Shaping a minibinder for the UPF0125 protein COA74_01000

The target, the Pseudomonadota UPF0125 protein COA74_01000 or possibly one domain of it, has this sequence: MIDVEIAYAQPDKQTLLILQVDKDCTAIEAVRLSGIVDEYPEINLQVAKLGIFSKACDNDYKLKAGDRVEIYRPLLADPKEIRKRRAAEMAAAKMAAKAATKKTLS

The starting design is an 84-residue minibinder: QNIRQAPLTADVLEVLFTVRLINQGVPPPESDDEKKALKKLTADVFKDELKQFKNMSEKEQRKVSAKGMKELFKLYKKIFFPNQ

Predicted structure:
């Protein structure tokens, strides 16, 4: 038996559970055994993404003692959208700074 | 099955904050420097709350941690997106 953790977070509510599982338990099996889906009915394990320490993992990843399984929403965990949003924010900040500098130097 | 809620330590709060960032489509820390900055920022934001959590019910802990998460989110944006 090994101790593992299951984490899920929403803006107004978050849960991190500790449970004992078999040494051969996978990430998806541990999520199911934890009962966290009962607490958060919006979790759909058919489409949810799982991670270990903020890095994506396969559902069938074999857990190690001390592993922390994290549950992500599939639509909001798109790295391409995250980079696109960050790039747009940085571009807007640069445009504001450039406009201020142009007014002084032009 | 012995299933229990983890105690709210600085490490646990950092993990939960990172999961929230990903779920909200906000870029999580990528570099080692960014990760270290978040770890320190989390500890600073929750310094007083970490001492008080043991005296709170689980429901109160969730409310207090959610308020601290909002403050942490505001500061995270200031540090990692300073001209926002």
């Amino acid at each position: 038996m090994i101790d593992v953790e299951i984490a899920y977070a929403q803006p107004d509510k978050q849960t991190l559970l500790i449970l004992q599982v078999d040494k051969d338990c996978t990430a998806i099996e541990a999520v199911r055994l934890s009962g966290i889906v009962d607490e958060y009915p919006e979790i759909n394990l058919q489409v949810a993404k799982l991670g270990i320490f903020s890095k994506a993992c396969d559902n069938d990843y074999k857990l190690k003692a001390g592993d922390r399984v994290e549950i992500y929403r599939p639509l909001l965990a798109d790295p391409k959208e995250i980079r696109k949003r960050r790039a747009a924010e940085m571009a807007a900040a640069k445009m504001a700074a450039k406009a201020a500098t142009k007014k002084t130097l032009s | 099955q012995n299933i229990r809620q983890a105690p709210l330590t600085a490490d646990v709060l950092e993990v939960l904050f990172t999961v929230r960032l990903i779920n909200q489509g906000v870029p999580p820390p990528e570099s080692d420097d960014e990760k270290k900055a978040l770890k320190k920022l989390t500890a600073d934001v929750f310094k007083d709350e970490l001492k008080q959590f043991k005296n709170m019910s689980e429901k109160e802990q969730r409310k207090v941690s959610a308020k601290g998460m909002k403050e942490l989110f505001k500061l995270y944006k200031k540090i990692f997106f300073p001209n926002q």

The site centers on the target's strands. A short binder strand pairs with the backbone of target Leu16 and Ile18, while the binder's first helix lies across target Tyr8, Ala9, Gln14 and Leu16 and reaches Tyr72 and Arg73. The binder's third helix approaches target Lys13 and Glu39.

All structures and binding outcomes here are computed, not measured. Each candidate is built from the best design so far, called the baseline, and compared with it. Changes are always in the binder.

The first candidate, with phenylalanine in place of Arg20 and glycine in place of Ala66, should bind about as avidly as the baseline. On the first helix, the ring keeps arginine's contact with target Pro11 and adds Gln10, while binder position 66 only grazes the target either way. Neither change is kept.

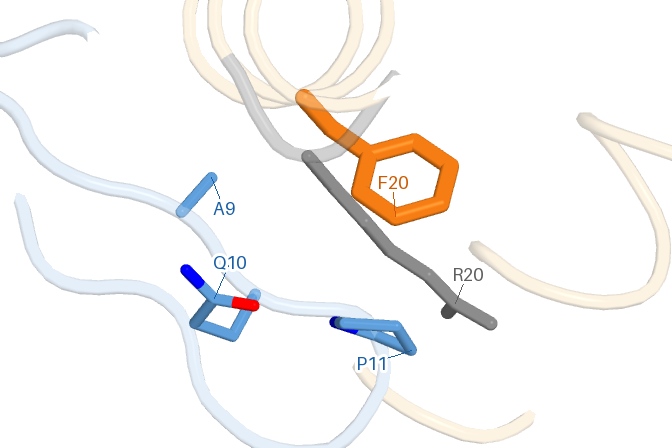
Phenylalanine in place of Arg20 near target Ala9, Gln10 and Pro11, with the old side chain gray, the new one orange and target residues blue. Dashes in these pictures mark polar contacts in a single prediction; the discussion ignores those that don't recur across predictions.

With tyrosine in place of Gly25 and alanine in place of Glu30, both in loops, binding is expected to stay level. Tyrosine trades a backbone hydrogen bond to target Arg85 for a bond to the Pro74 backbone and packing against Leu76 and Arg85. Binder position 30 makes no lasting contact, and the baseline stands.

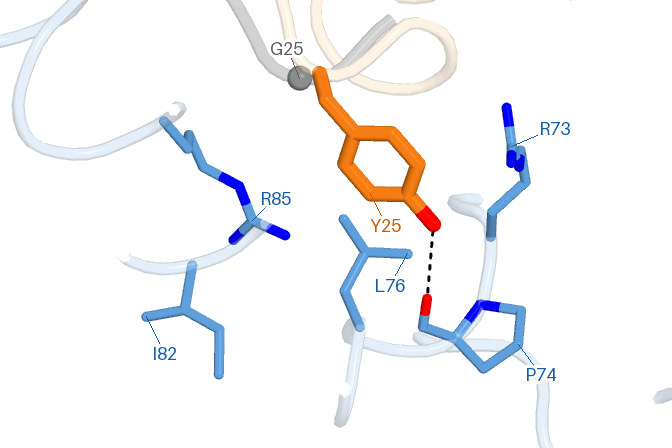
Tyrosine in place of Gly25, with target Pro74, Leu76 and Arg85.

Given tyrosine in place of Arg20, the binder is predicted to bind more readily. The ring rests against target Gln10 and Pro11, and binder Met69 now meets target Gln14. Phenylalanine touches the same pair without a gain, so the difference may lie in tyrosine's hydroxyl or in the glycine that accompanies phenylalanine. This becomes the baseline.

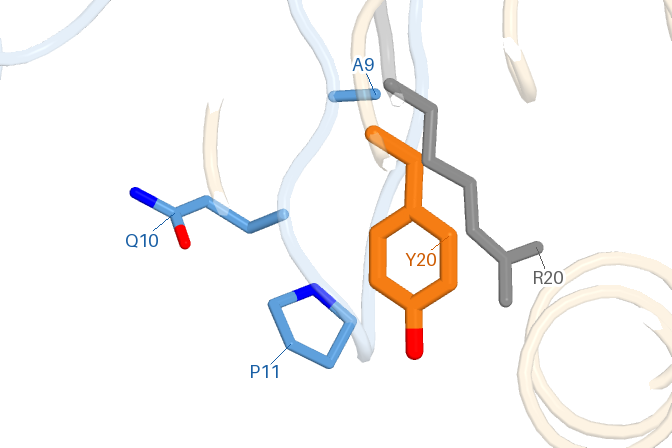
Tyrosine in place of Arg20, with target Ala9, Gln10 and Pro11.

Phenylalanine in place of Leu16, with lysine in place of Glu34, appears to compromise predicted binding severely. The ring touches target Gln14, Thr15 and Leu16 as leucine does, but the binder shifts, and its Val12, Asn23 and Met69 lose contacts. Extra bulk under the first helix is a plausible cause, though the peripheral lysine could contribute. Both are dropped.

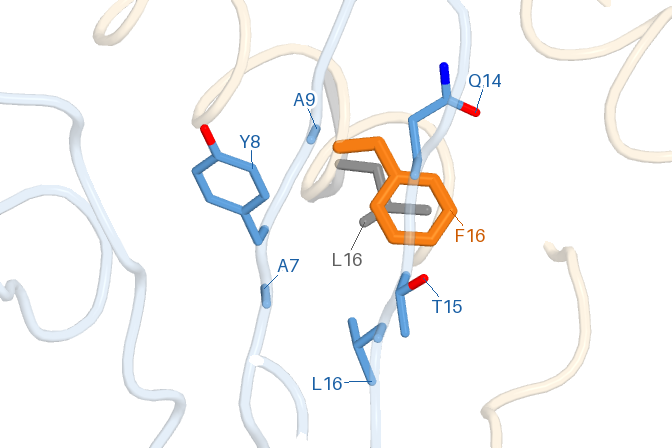
Phenylalanine in place of binder Leu16, with target Gln14, Thr15 and Leu16.

The binder with isoleucine in place of Asn23 is expected to bind far less avidly. Asparagine hydrogen-bonds to the backbone of target Ala9 and Arg73. Isoleucine packs against these and Tyr8 but makes no such bonds, probably leaving polar groups covered without partners. The baseline holds.

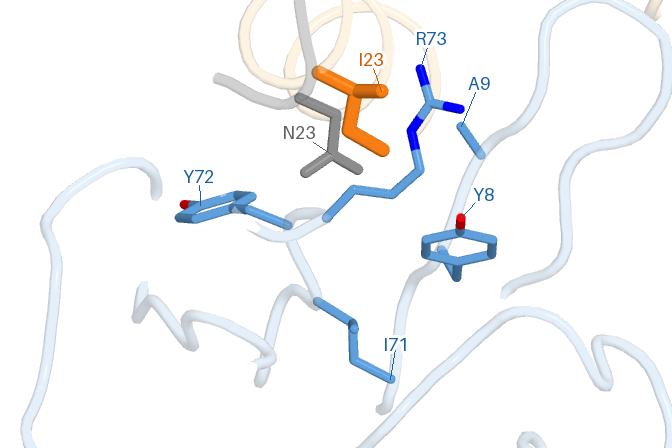
Isoleucine in place of Asn23, with target Tyr8, Ala9 and Arg73.

With methionine in place of Leu16 and proline in place of Val26, predicted binding falls sharply, and the binder cannot be placed reliably. Methionine may fit leucine's spot poorly, or proline may distort the loop beside target Arg85. Neither is kept.

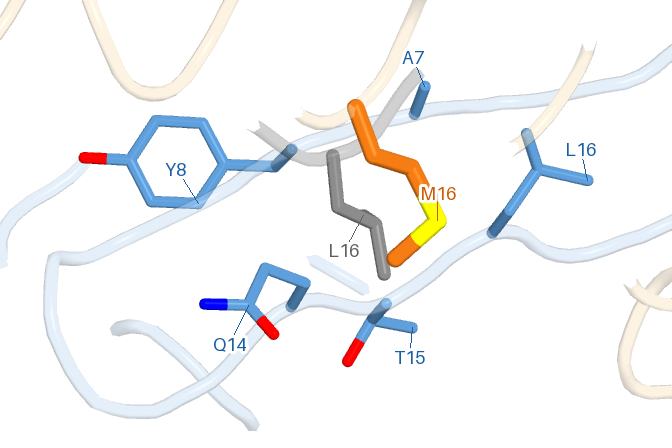
Methionine in place of binder Leu16, with target Gln14, Thr15 and Leu16.

Carrying leucine in place of Ala6, asparagine in place of Pro28 and tyrosine in place of Lys70, the next candidate is modelled to bind less readily. Leucine keeps alanine's contacts with target Leu16 and Ile18, and asparagine bonds to target Ser54. However, the third helix lets go of target Pro11 and Gln14, which may outweigh the gains. All three are set aside.

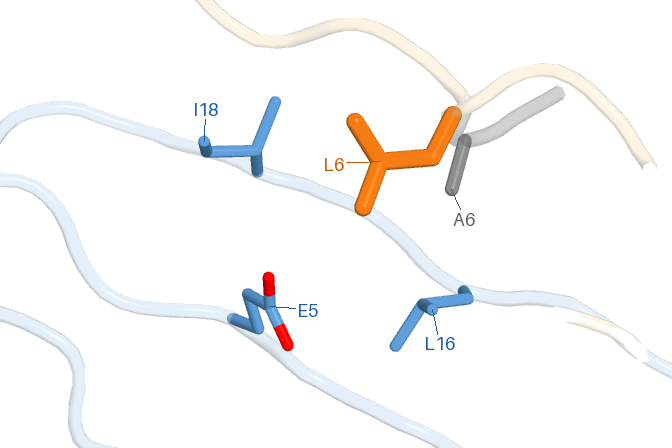
Leucine in place of Ala6, with target Glu5, Leu16 and Ile18.

Glutamate in place of Val15, valine in place of Thr18 and tryptophan in place of Asn23 together appear to boost predicted binding. Glutamate forms a salt bridge with target Arg68, despite the like charge of target Glu5 nearby. Tryptophan spreads over target Tyr8, Gln10 and Pro11 while its backbone still bonds to Arg73, and valine, like threonine, only brushes target Ser54. This candidate alone cannot divide the credit, and all three enter the baseline.

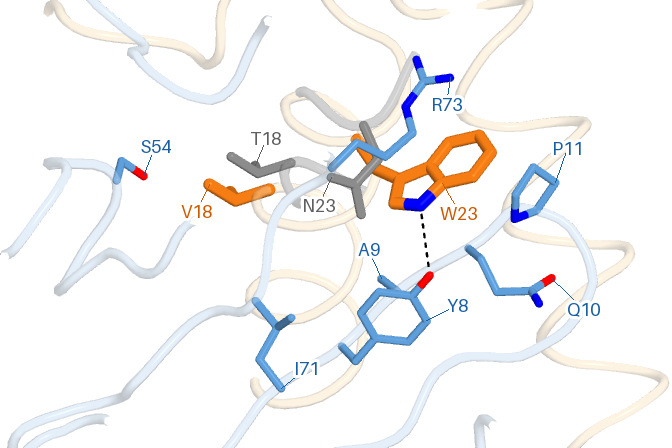
Tryptophan in place of Asn23 and valine in place of Thr18, with target Tyr8, Gln10, Pro11, Ser54 and Arg73.

A binder with aspartate in place of Leu16, isoleucine in place of Val26 and valine in place of Ala66 is predicted to bind far less avidly. No dependable pose emerges. Burying a charge against target Leu16 would be costly, though valine might also crowd target Asp12, where alanine packs. The candidate is discarded.

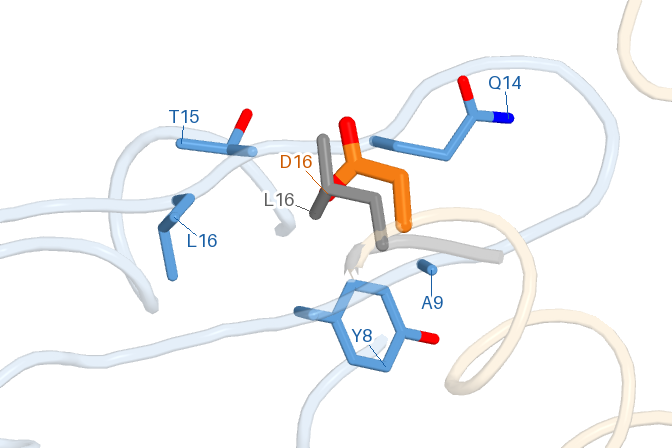
Aspartate in place of binder Leu16, laid onto the earlier pose beside target Gln14, Thr15 and Leu16.

With leucine in place of Ile3 and tyrosine in place of Arg62, binding is expected to drop steeply. In the baseline, the strand's Ile3 sits against target Leu19 and Ser34, while Arg62 skims target Gln14. Isoleucine's branching may suit the strand better, but the new pose is too uncertain to show which change matters. Neither stays.

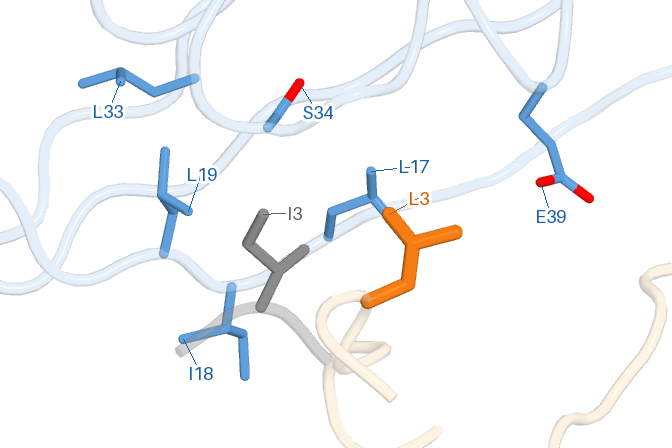
Leucine in place of Ile3, with target Leu17, Leu19 and Ser34.

Given tyrosine in place of Gln5, leucine in place of Ile22 and threonine in place of Gly25, the binder is computed to bind much less readily. Tyrosine adds packing against target Thr15 and a hydrogen bond to Glu39, leucine retains target Ser54 and Tyr72, and threonine hardly touches anything. These contacts do not explain the loss. The baseline is unchanged.

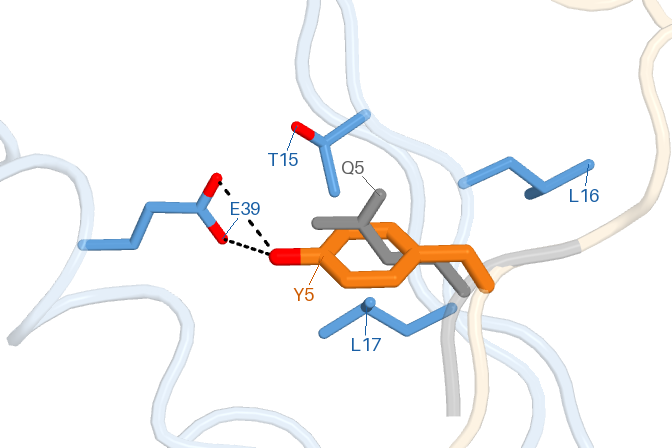
Tyrosine in place of Gln5, with target Thr15, Leu17 and Glu39.

Leucine in place of Gln5 appears to improve predicted binding. Glutamine packs against target Leu17, whereas leucine only brushes that strand. The benefit may be indirect, since binder Val19 regains target Tyr8 and binder Arg62 bonds to target Thr15. Leucine is carried forward.

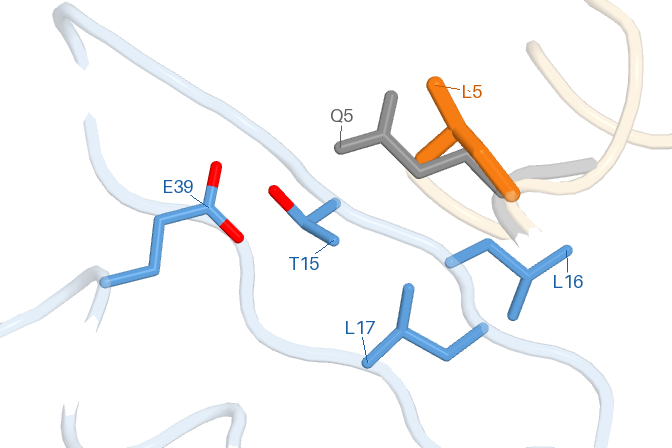
Leucine in place of Gln5, with target Thr15, Leu16 and Leu17.

The candidate with asparagine in place of Val45 and alanine in place of Ser65 is expected to bind more avidly. Position 45, on the second helix, has no lasting target contact, and position 65 grazes target Gln14 before and after, so the contacts offer no explanation. Both join the baseline.

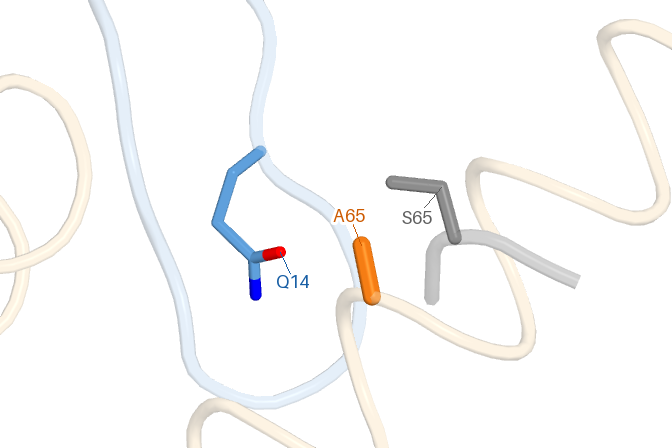
Alanine in place of Ser65, with target Gln14.

With methionine in place of both Glu15 and Phe81, predicted binding decreases. Met15 still touches target Arg68 but cannot form the salt bridge, and Met81 loses phenylalanine's contact with target Glu89. Binder Leu16 and Arg62 also lose contacts. Any of these losses could matter, and the baseline stays.

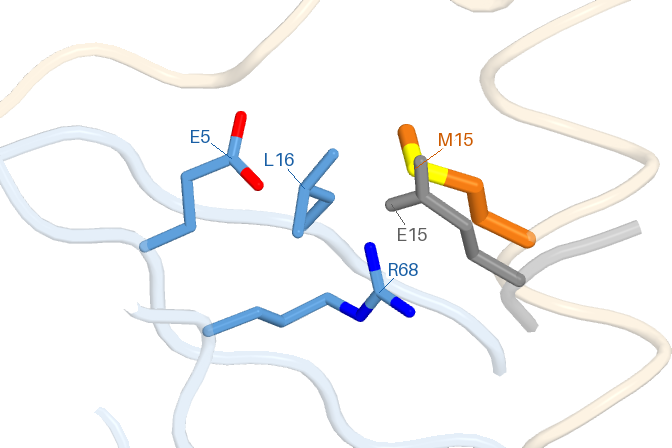
Methionine in place of Glu15, with target Glu5, Leu16 and Arg68.

With phenylalanine in place of Arg62, the binder is predicted to bind far less readily, and it finds no reliable pose. In this baseline, arginine bonds to target Thr15 and forms a salt bridge with target Glu39. Phenylalanine can do neither, which likely explains the loss. Arginine remains.

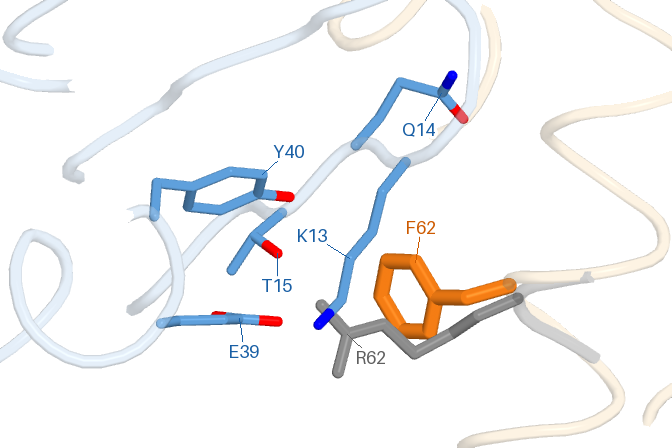
Phenylalanine in place of Arg62, laid onto the earlier pose beside target Lys13, Thr15 and Glu39.

Histidine in place of Arg4, lysine in place of Arg62 and tryptophan in place of Phe80 appear to weaken modelled binding greatly, leaving the pose unresolved. Binder Arg4 pairs with target Ile18, while Phe80 has no regular contact. Histidine may disturb the pairing, or lysine may not reproduce arginine's bonds, but the effects cannot be separated. None is kept.

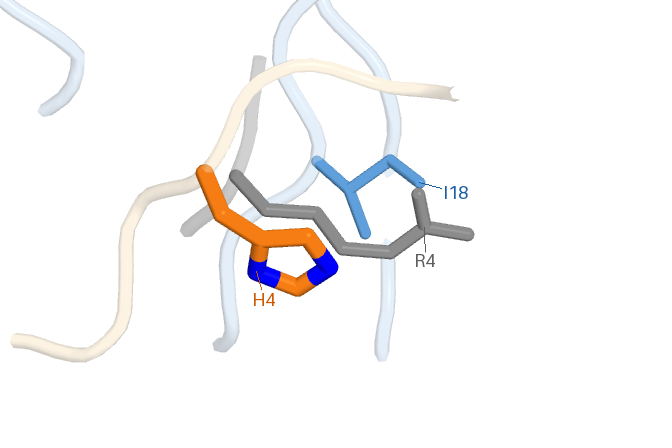
Histidine in place of Arg4, with target Ile18.

The binder with asparagine back in place of Trp23 is expected to bind less avidly. Asparagine bonds to the backbone of target Ala9, Ile71 and Arg73, but gives up tryptophan's broad packing and its hydrogen bond to target Tyr8. This reversal isolates tryptophan's contribution and suggests that coverage with a hydrogen bond is worth more here than bonds alone. Tryptophan stays.

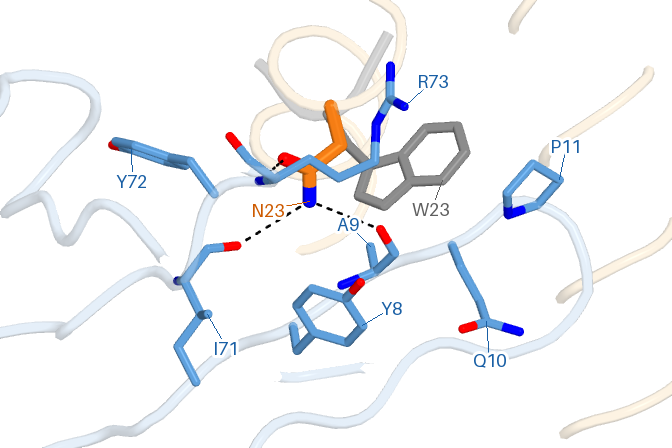
Asparagine in place of Trp23, with target Tyr8, Ala9, Ile71 and Arg73.

The best design overall carries Leu5, Glu15, Val18, Tyr20, Trp23, Asn45 and Ala65. It has a confidently modelled interface and is predicted to bind far better than the start.

Its sequence is: QNIRLAPLTADVLEELFVVYLIWQGVPPPESDDEKKALKKLTADNFKDELKQFKNMSEKEQRKVAAKGMKELFKLYKKIFFPNQ

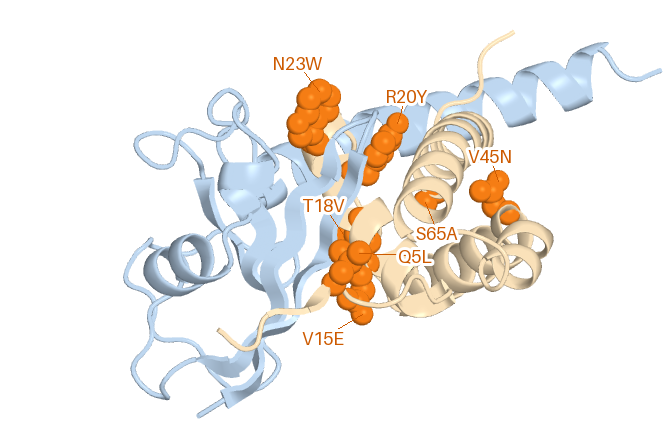
The final complex, with the target pale blue, the binder pale orange and side chains that differ from the start as orange spheres.

The predictions favor a binder that pairs a strand with target Leu16 and Ile18, with isoleucine at binder position 3 and leucine at 5. Along the first helix, they favor leucine at 16, tyrosine at 20 against target Gln10 and Pro11, and tryptophan at 23, which both packs and donates a hydrogen bond. Two salt bridges accompany this core: binder Arg62 with target Glu39, and binder Glu15 with target Arg68, although the glutamate is never tested alone.

The clearest things to avoid are isoleucine at binder position 23 and phenylalanine at 62, each of which replaces polar bonds with a purely hydrophobic side chain. Binder Leu16 also seems best left alone: every candidate that makes it aromatic, flexible or charged is predicted to bind far worse, though always alongside other changes.